Designing a nanobody against a RelE/ParE family toxin

A surface rich in arginine and lysine poses an awkward chemical problem. Its side chains are long and flexible, with charged tips that need water or polar partners and hydrocarbon stems that can pack against a neighbour. The site considered here, on a bacterial RelE/ParE family toxin from a type II toxin-antitoxin system, mixes such residues with acidic and hydrophobic ones across an N-terminal loop, a strand and nearby helices.

The target sequence is: MGKMKAFRLLYSETTRRQISRLSPEIKSIVRSRIDKIRSEPHTGKQLVRELAGYRSLRASRFRIIYKINEENETVEIHFVGHRKDIYEILTERTGKPQSIA

The starting nanobody is: QVQLVETGGGSVQAGDSLTLSCAASERISSLDLVGWYRQVPGKEREPVAALTISSGNTNYADSVEGRFTISRDNAKNTMYLRMSSLKPEDTAVYYCAADEPYNTSKTYAYWGQGTQVTVSS

All structures and effects described here are computational predictions, and none has been confirmed by experiment. Residues are numbered sequentially along each chain, not by an antibody scheme, and every mutation is in the nanobody.

The starting design serves as the first lead. In its CDR3 loop, Y102 and T104 lie against target Y11 and R16, N103 pairs its backbone with that of target Y11, and D99 forms a salt bridge with target R8. D32 in CDR1 forms another with target R38, while CDR2 and the framework reach the target's N-terminal loop.

Round 1 tries N59D/Y102F, and predicted binding is reduced. In the current lead, N59 rests on target K5 and A6, and Y102 on target Y11, R16 and I19. The mutations add a negative charge and remove a ring hydroxyl, but the variant cannot be placed reliably on the target, and either could be responsible.

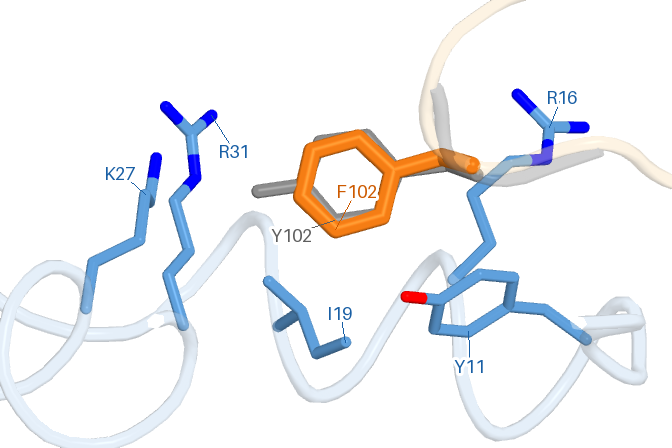
Y102F is shown near target Y11, R16 and I19, with the old side chain gray, the new one orange and target residues blue. Throughout, dashed lines are the polar contacts of just the one model drawn; some don't hold up in repeat predictions, and the text doesn't count them.

In round 2, A50M/T52S leaves predicted binding essentially unchanged. In CDR2, methionine packs against target M4, which alanine only grazes, while serine replaces threonine's packing on target R38 with a hydrogen bond. Y102 and T104 also gain hydrogen bonds to target R16. These new contacts bring no net benefit, and the pair is not kept.

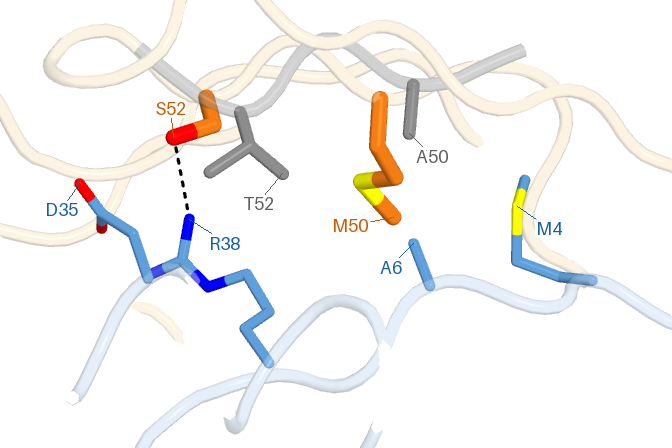
A50M/T52S is shown with target M4, A6, D35 and R38.

N103Y/T104L, in round 3, is predicted to be severely damaging. The original N103 bonds to the target Y11 backbone, and T104 combines its packing with a hydrogen bond to target E13. Both replacements are bulkier, and leucine has no hydroxyl to offer. Crowding or lost polar bonding is plausible, though there is no dependable structure to check.

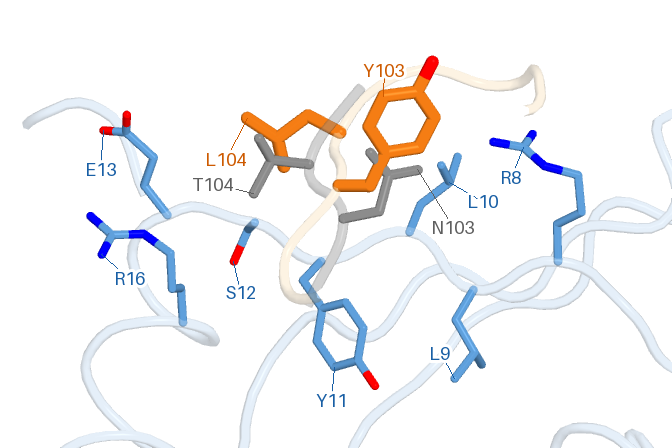
N103Y/T104L is shown beside target residues R8 through E13 and R16.

Round 4 introduces S55R/N59V, which is predicted to destabilize the complex. S55 has no consistent target partner, whereas N59 lies on target K5 and A6. The variant's position is uncertain, so the contacts cannot distinguish a cost of the added positive charge from a cost of the branched valine.

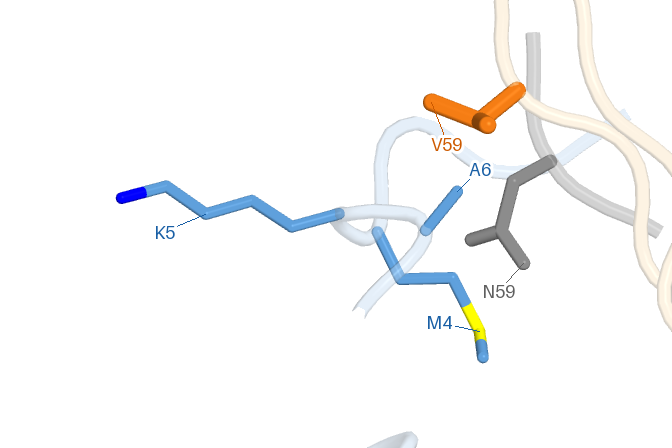
N59V is shown with target M4, K5 and A6.

With L33I/N57R in round 5, predicted binding is improved, and this variant becomes the current lead. L33 in CDR1 packs against target R8, while its isomer isoleucine only brushes target A6 and F7. In CDR2, position 57 goes from having no regular partner to lightly touching target S39. Such faint contacts do not explain the gain, and neither mutation can be credited alone.

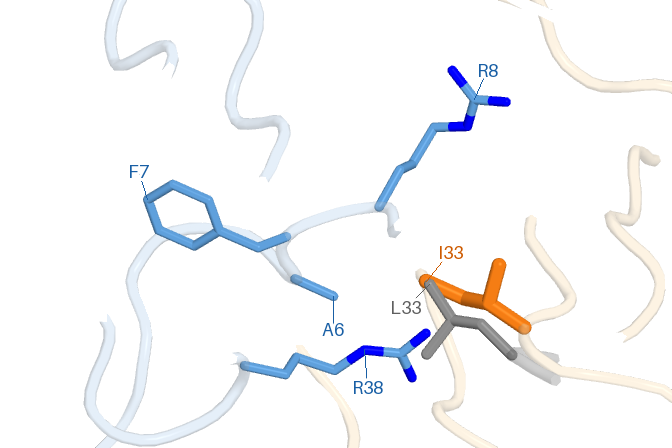
L33I is shown among target A6, F7, R8 and R38.

Round 6 makes the single mutation T107E, which is predicted to be advantageous and is carried forward. Both residues hydrogen-bond to target R8 through their backbone, and framework P47 gains contact with target G2. Glutamate may suit the positive charge around target R8, although no salt bridge from it appears.

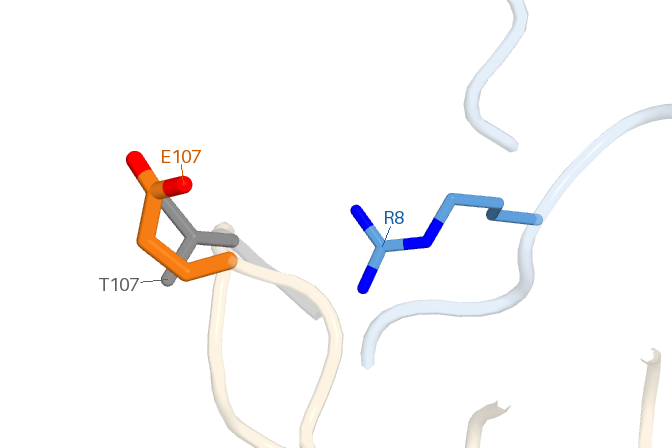
T107E is shown next to target R8.

In round 7, A50G/Y108H sharply reduces predicted binding. Glycine gives up most of the packing that A50 now makes on target M4, while histidine still lies against target R8 as tyrosine does. T52 gains a hydrogen bond to target R38, but P47 leaves target G2 and N59 loses a hydrogen bond to the target K5 backbone. A looser hold on the N-terminal loop may contribute.

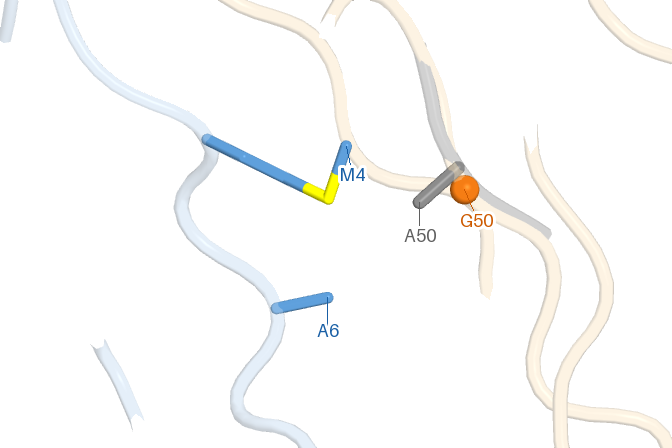
A50G is shown with target M4 and A6.

Round 8 tests I33A/R57Y, a pair predicted to destabilize the complex greatly. Alanine loses isoleucine's light contacts, while tyrosine settles on target A6 and N59 bonds to that residue's backbone. Meanwhile, the packing of P47 on target G2 and of A50 on target M4 disappears, as does a hydrogen bond from N103 to the target L9 backbone. Local gains seem to be outweighed by losses elsewhere.

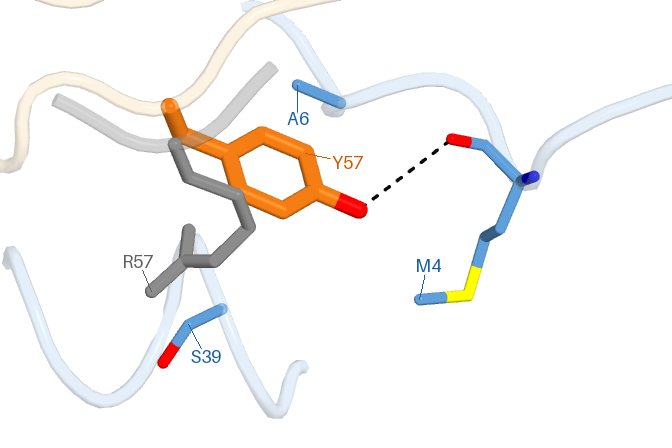
R57Y is shown with target M4, A6 and S39.

R57I/E107M follows in round 9 and is predicted to be highly damaging. Isoleucine loses the touch on target S39, while methionine keeps the backbone bond to target R8. The nanobody's contacts with target G2 and the backbones of K5 and L9 are also lost. Both mutations replace a charge with a hydrophobic group, apparently without finding new packing in return.

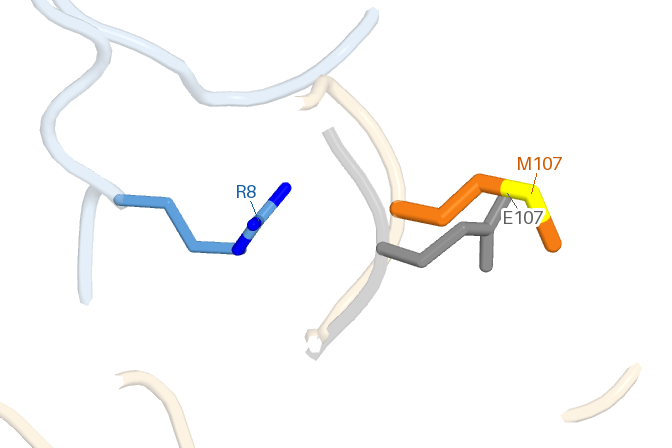
E107M is shown next to target R8.

Round 10 brings A50Q/Y102Q, and predicted binding is greatly reduced. A50 sits against target M4, and the Y102 ring against target Y11, R16 and I19. Flexible, polar glutamine is probably a poor substitute for a compact methyl group or a broad aromatic face, but no reliable arrangement emerges to show which matters more.

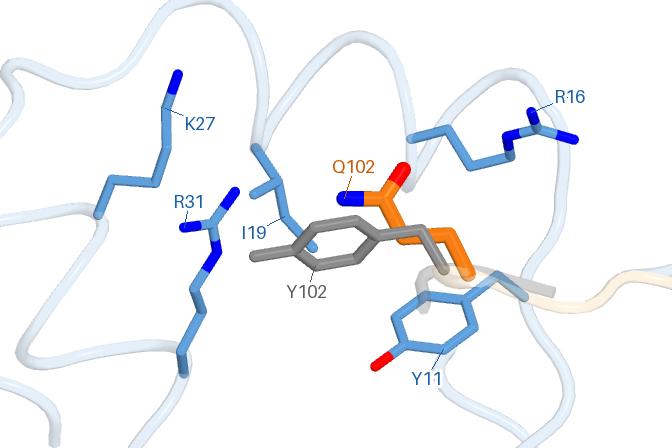
Y102Q is shown among target Y11, R16, I19, K27 and R31.

S105Q, in round 11, is predicted to be tolerated, with no clear gain, so the current lead keeps serine. Either residue bonds to target R8 through its backbone, which may explain why the side chain makes so little difference.

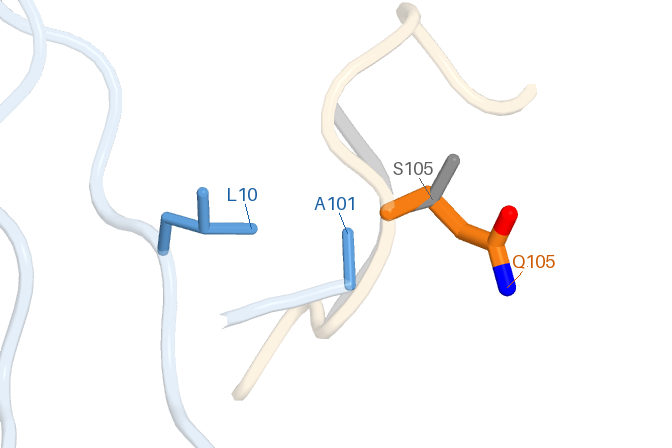
S105Q is shown near target L10.

In round 12, Y102F/N103I is predicted to destabilize the complex strongly. In the current lead, Y102 packs on target Y11, R16 and I19, and N103 bonds to the backbones of target L9 and Y11. The variant has no trustworthy placement. Losing the hydroxyl or the amide could matter, as could branching so close to the paired backbone.

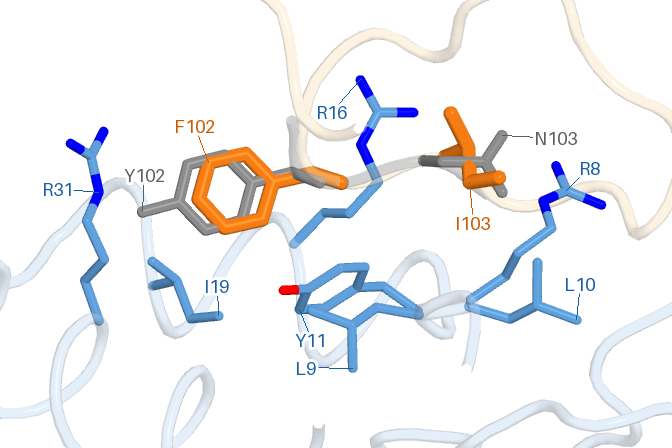
Y102F/N103I is shown with target L9, Y11, R16 and I19.

Round 13 tries T52D/Y108D, which is predicted to be very damaging. T52 and Y108 rest against target R38 and R8, respectively. Aspartate might seem a natural partner for arginine, yet no convincing complex forms in the prediction. At one or both positions, packing may be worth more than an opposite charge.

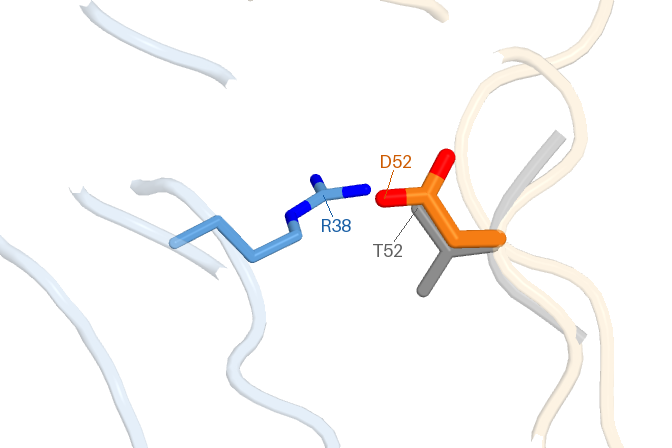
T52D is shown beside target R38, with the variant laid onto the earlier design's pose.

With S54N/R57T in round 14, predicted binding is much reduced. Asparagine keeps serine's hydrogen bond to target D35 and adds packing on target R31, while threonine no longer reaches target S39. T52 gains a bond to target R38, but contacts with target G2 and the K5 and L9 backbones vanish. Every replacement of R57 has accompanied a large loss, suggesting a role beyond its slight contact, though none was made alone.

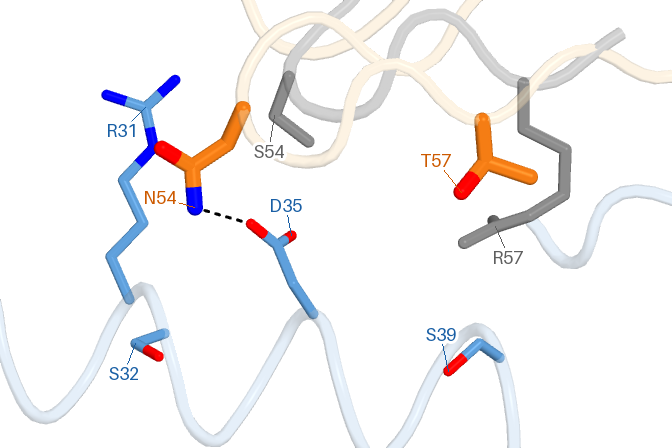
S54N/R57T is shown with target R31, S32, D35 and S39.

Round 15 introduces N103D/E107D, and predicted binding is steeply reduced. The original residues bond to target L9, Y11 and R8, while the variant's contacts cannot be assigned with confidence. Aspartate lacks asparagine's side-chain hydrogen-bond donor, which could break the link to the target L9 backbone. The shorter acid at 107 may also contribute.

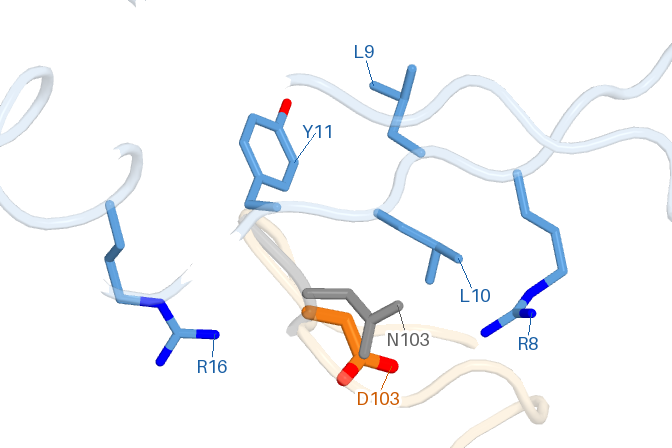
N103D is shown beside target R8, L9, L10, Y11 and R16.

S54R/S105Q, in round 16, is predicted to stabilize the complex, and both mutations enter the current lead. Arginine turns the hydrogen bond with target D35 into a salt bridge and packs along target R31, despite their like charges. Q105 preserves the backbone bond to target R8. Since S105Q alone is neutral on the same background, the gain probably comes from R54, whose new interactions appear to outweigh the repulsion.

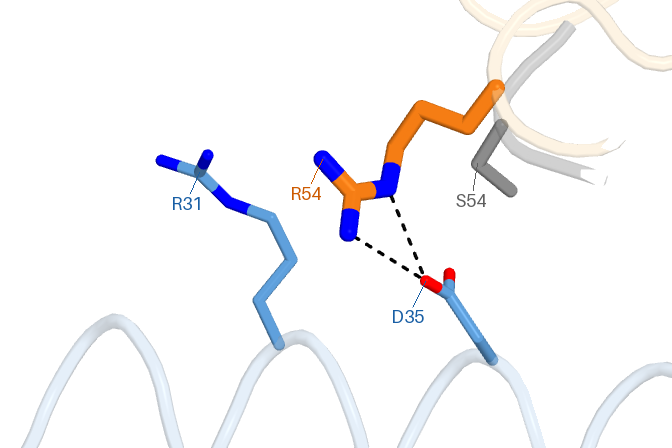
S54R is shown with target R31 and D35.

In round 17, N103S/K106D is predicted to be severely damaging. Aspartate keeps the backbone bond to target R8 and adds a salt bridge, while serine retains the pairing with target Y11 but loses the bond to L9. The nanobody shifts, gaining hydrogen bonds to target R31 and R38 but giving up packing on target M4 and between T104 and target Y11. An attractive new charge pair does not ensure a better interface overall.

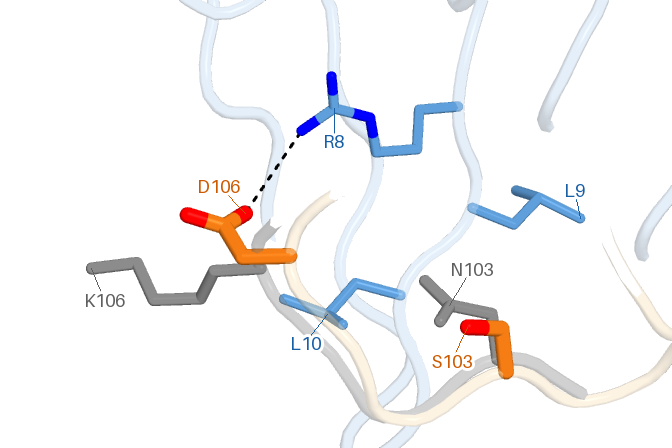
N103S/K106D is shown with target R8, L9 and L10.

Round 18 tests T52S alone, and predicted binding is greatly reduced. Serine again exchanges packing on target R38 for a hydrogen bond, and N59 gains contact with target K5. The same mutation is tolerated alongside A50M in round 2, so the value of threonine's methyl group seems to depend on the surrounding sequence. The contacts do not explain the difference.

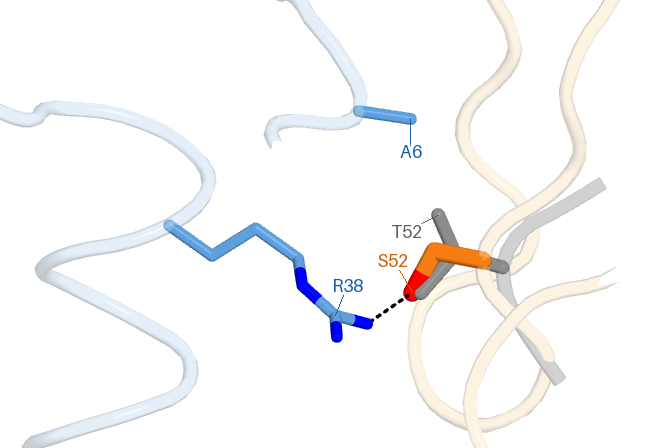
T52S is shown with target A6 and R38.

The best design is the lead from round 16, L33I/S54R/N57R/S105Q/T107E. Its predicted binding is greatly improved over the start, and its interface is modelled with moderate confidence.

Its sequence is: QVQLVETGGGSVQAGDSLTLSCAASERISSLDIVGWYRQVPGKEREPVAALTIRSGRTNYADSVEGRFTISRDNAKNTMYLRMSSLKPEDTAVYYCAADEPYNTQKEYAYWGQGTQVTVSS

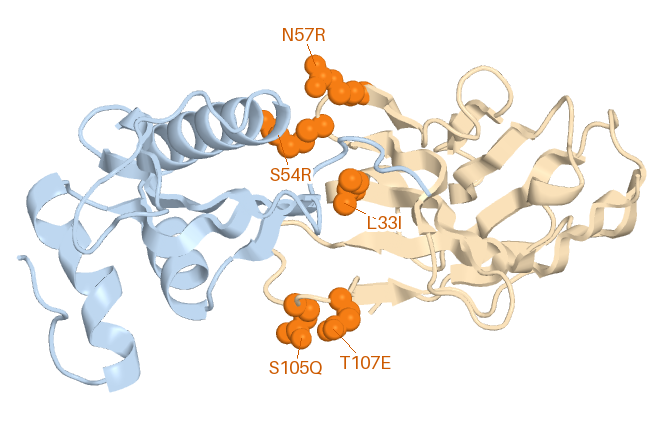
The final complex is shown with the target pale blue, the nanobody pale orange and side chains that differ from the start as orange spheres.

For this target, the predictions favor a CDR3 that follows the target strand and surrounds target R8. That means tyrosine at 102 and threonine at 104 against target Y11 and R16, and asparagine at 103 bonding to the strand's backbone. Target R8 takes a salt bridge from D99, backbone bonds from positions 105 to 107 and aromatic packing from Y108. Glutamate is preferred at 107, while 105 accepts serine or glutamine.

Elsewhere, the predictions favor arginine at 54 to reach target D35, along with the I33 and R57 pair. They support keeping acidic D32 and compact T52 at target R38, and P47, A50 and N59 along the target's N-terminal loop. They argue against replacing Y102, N103 or R57, and against trading packing residues for aspartate merely because a target arginine is near, although these warnings all rest on paired mutations. Added charge is predicted to help where the backbone bonding and the main packing contacts survive.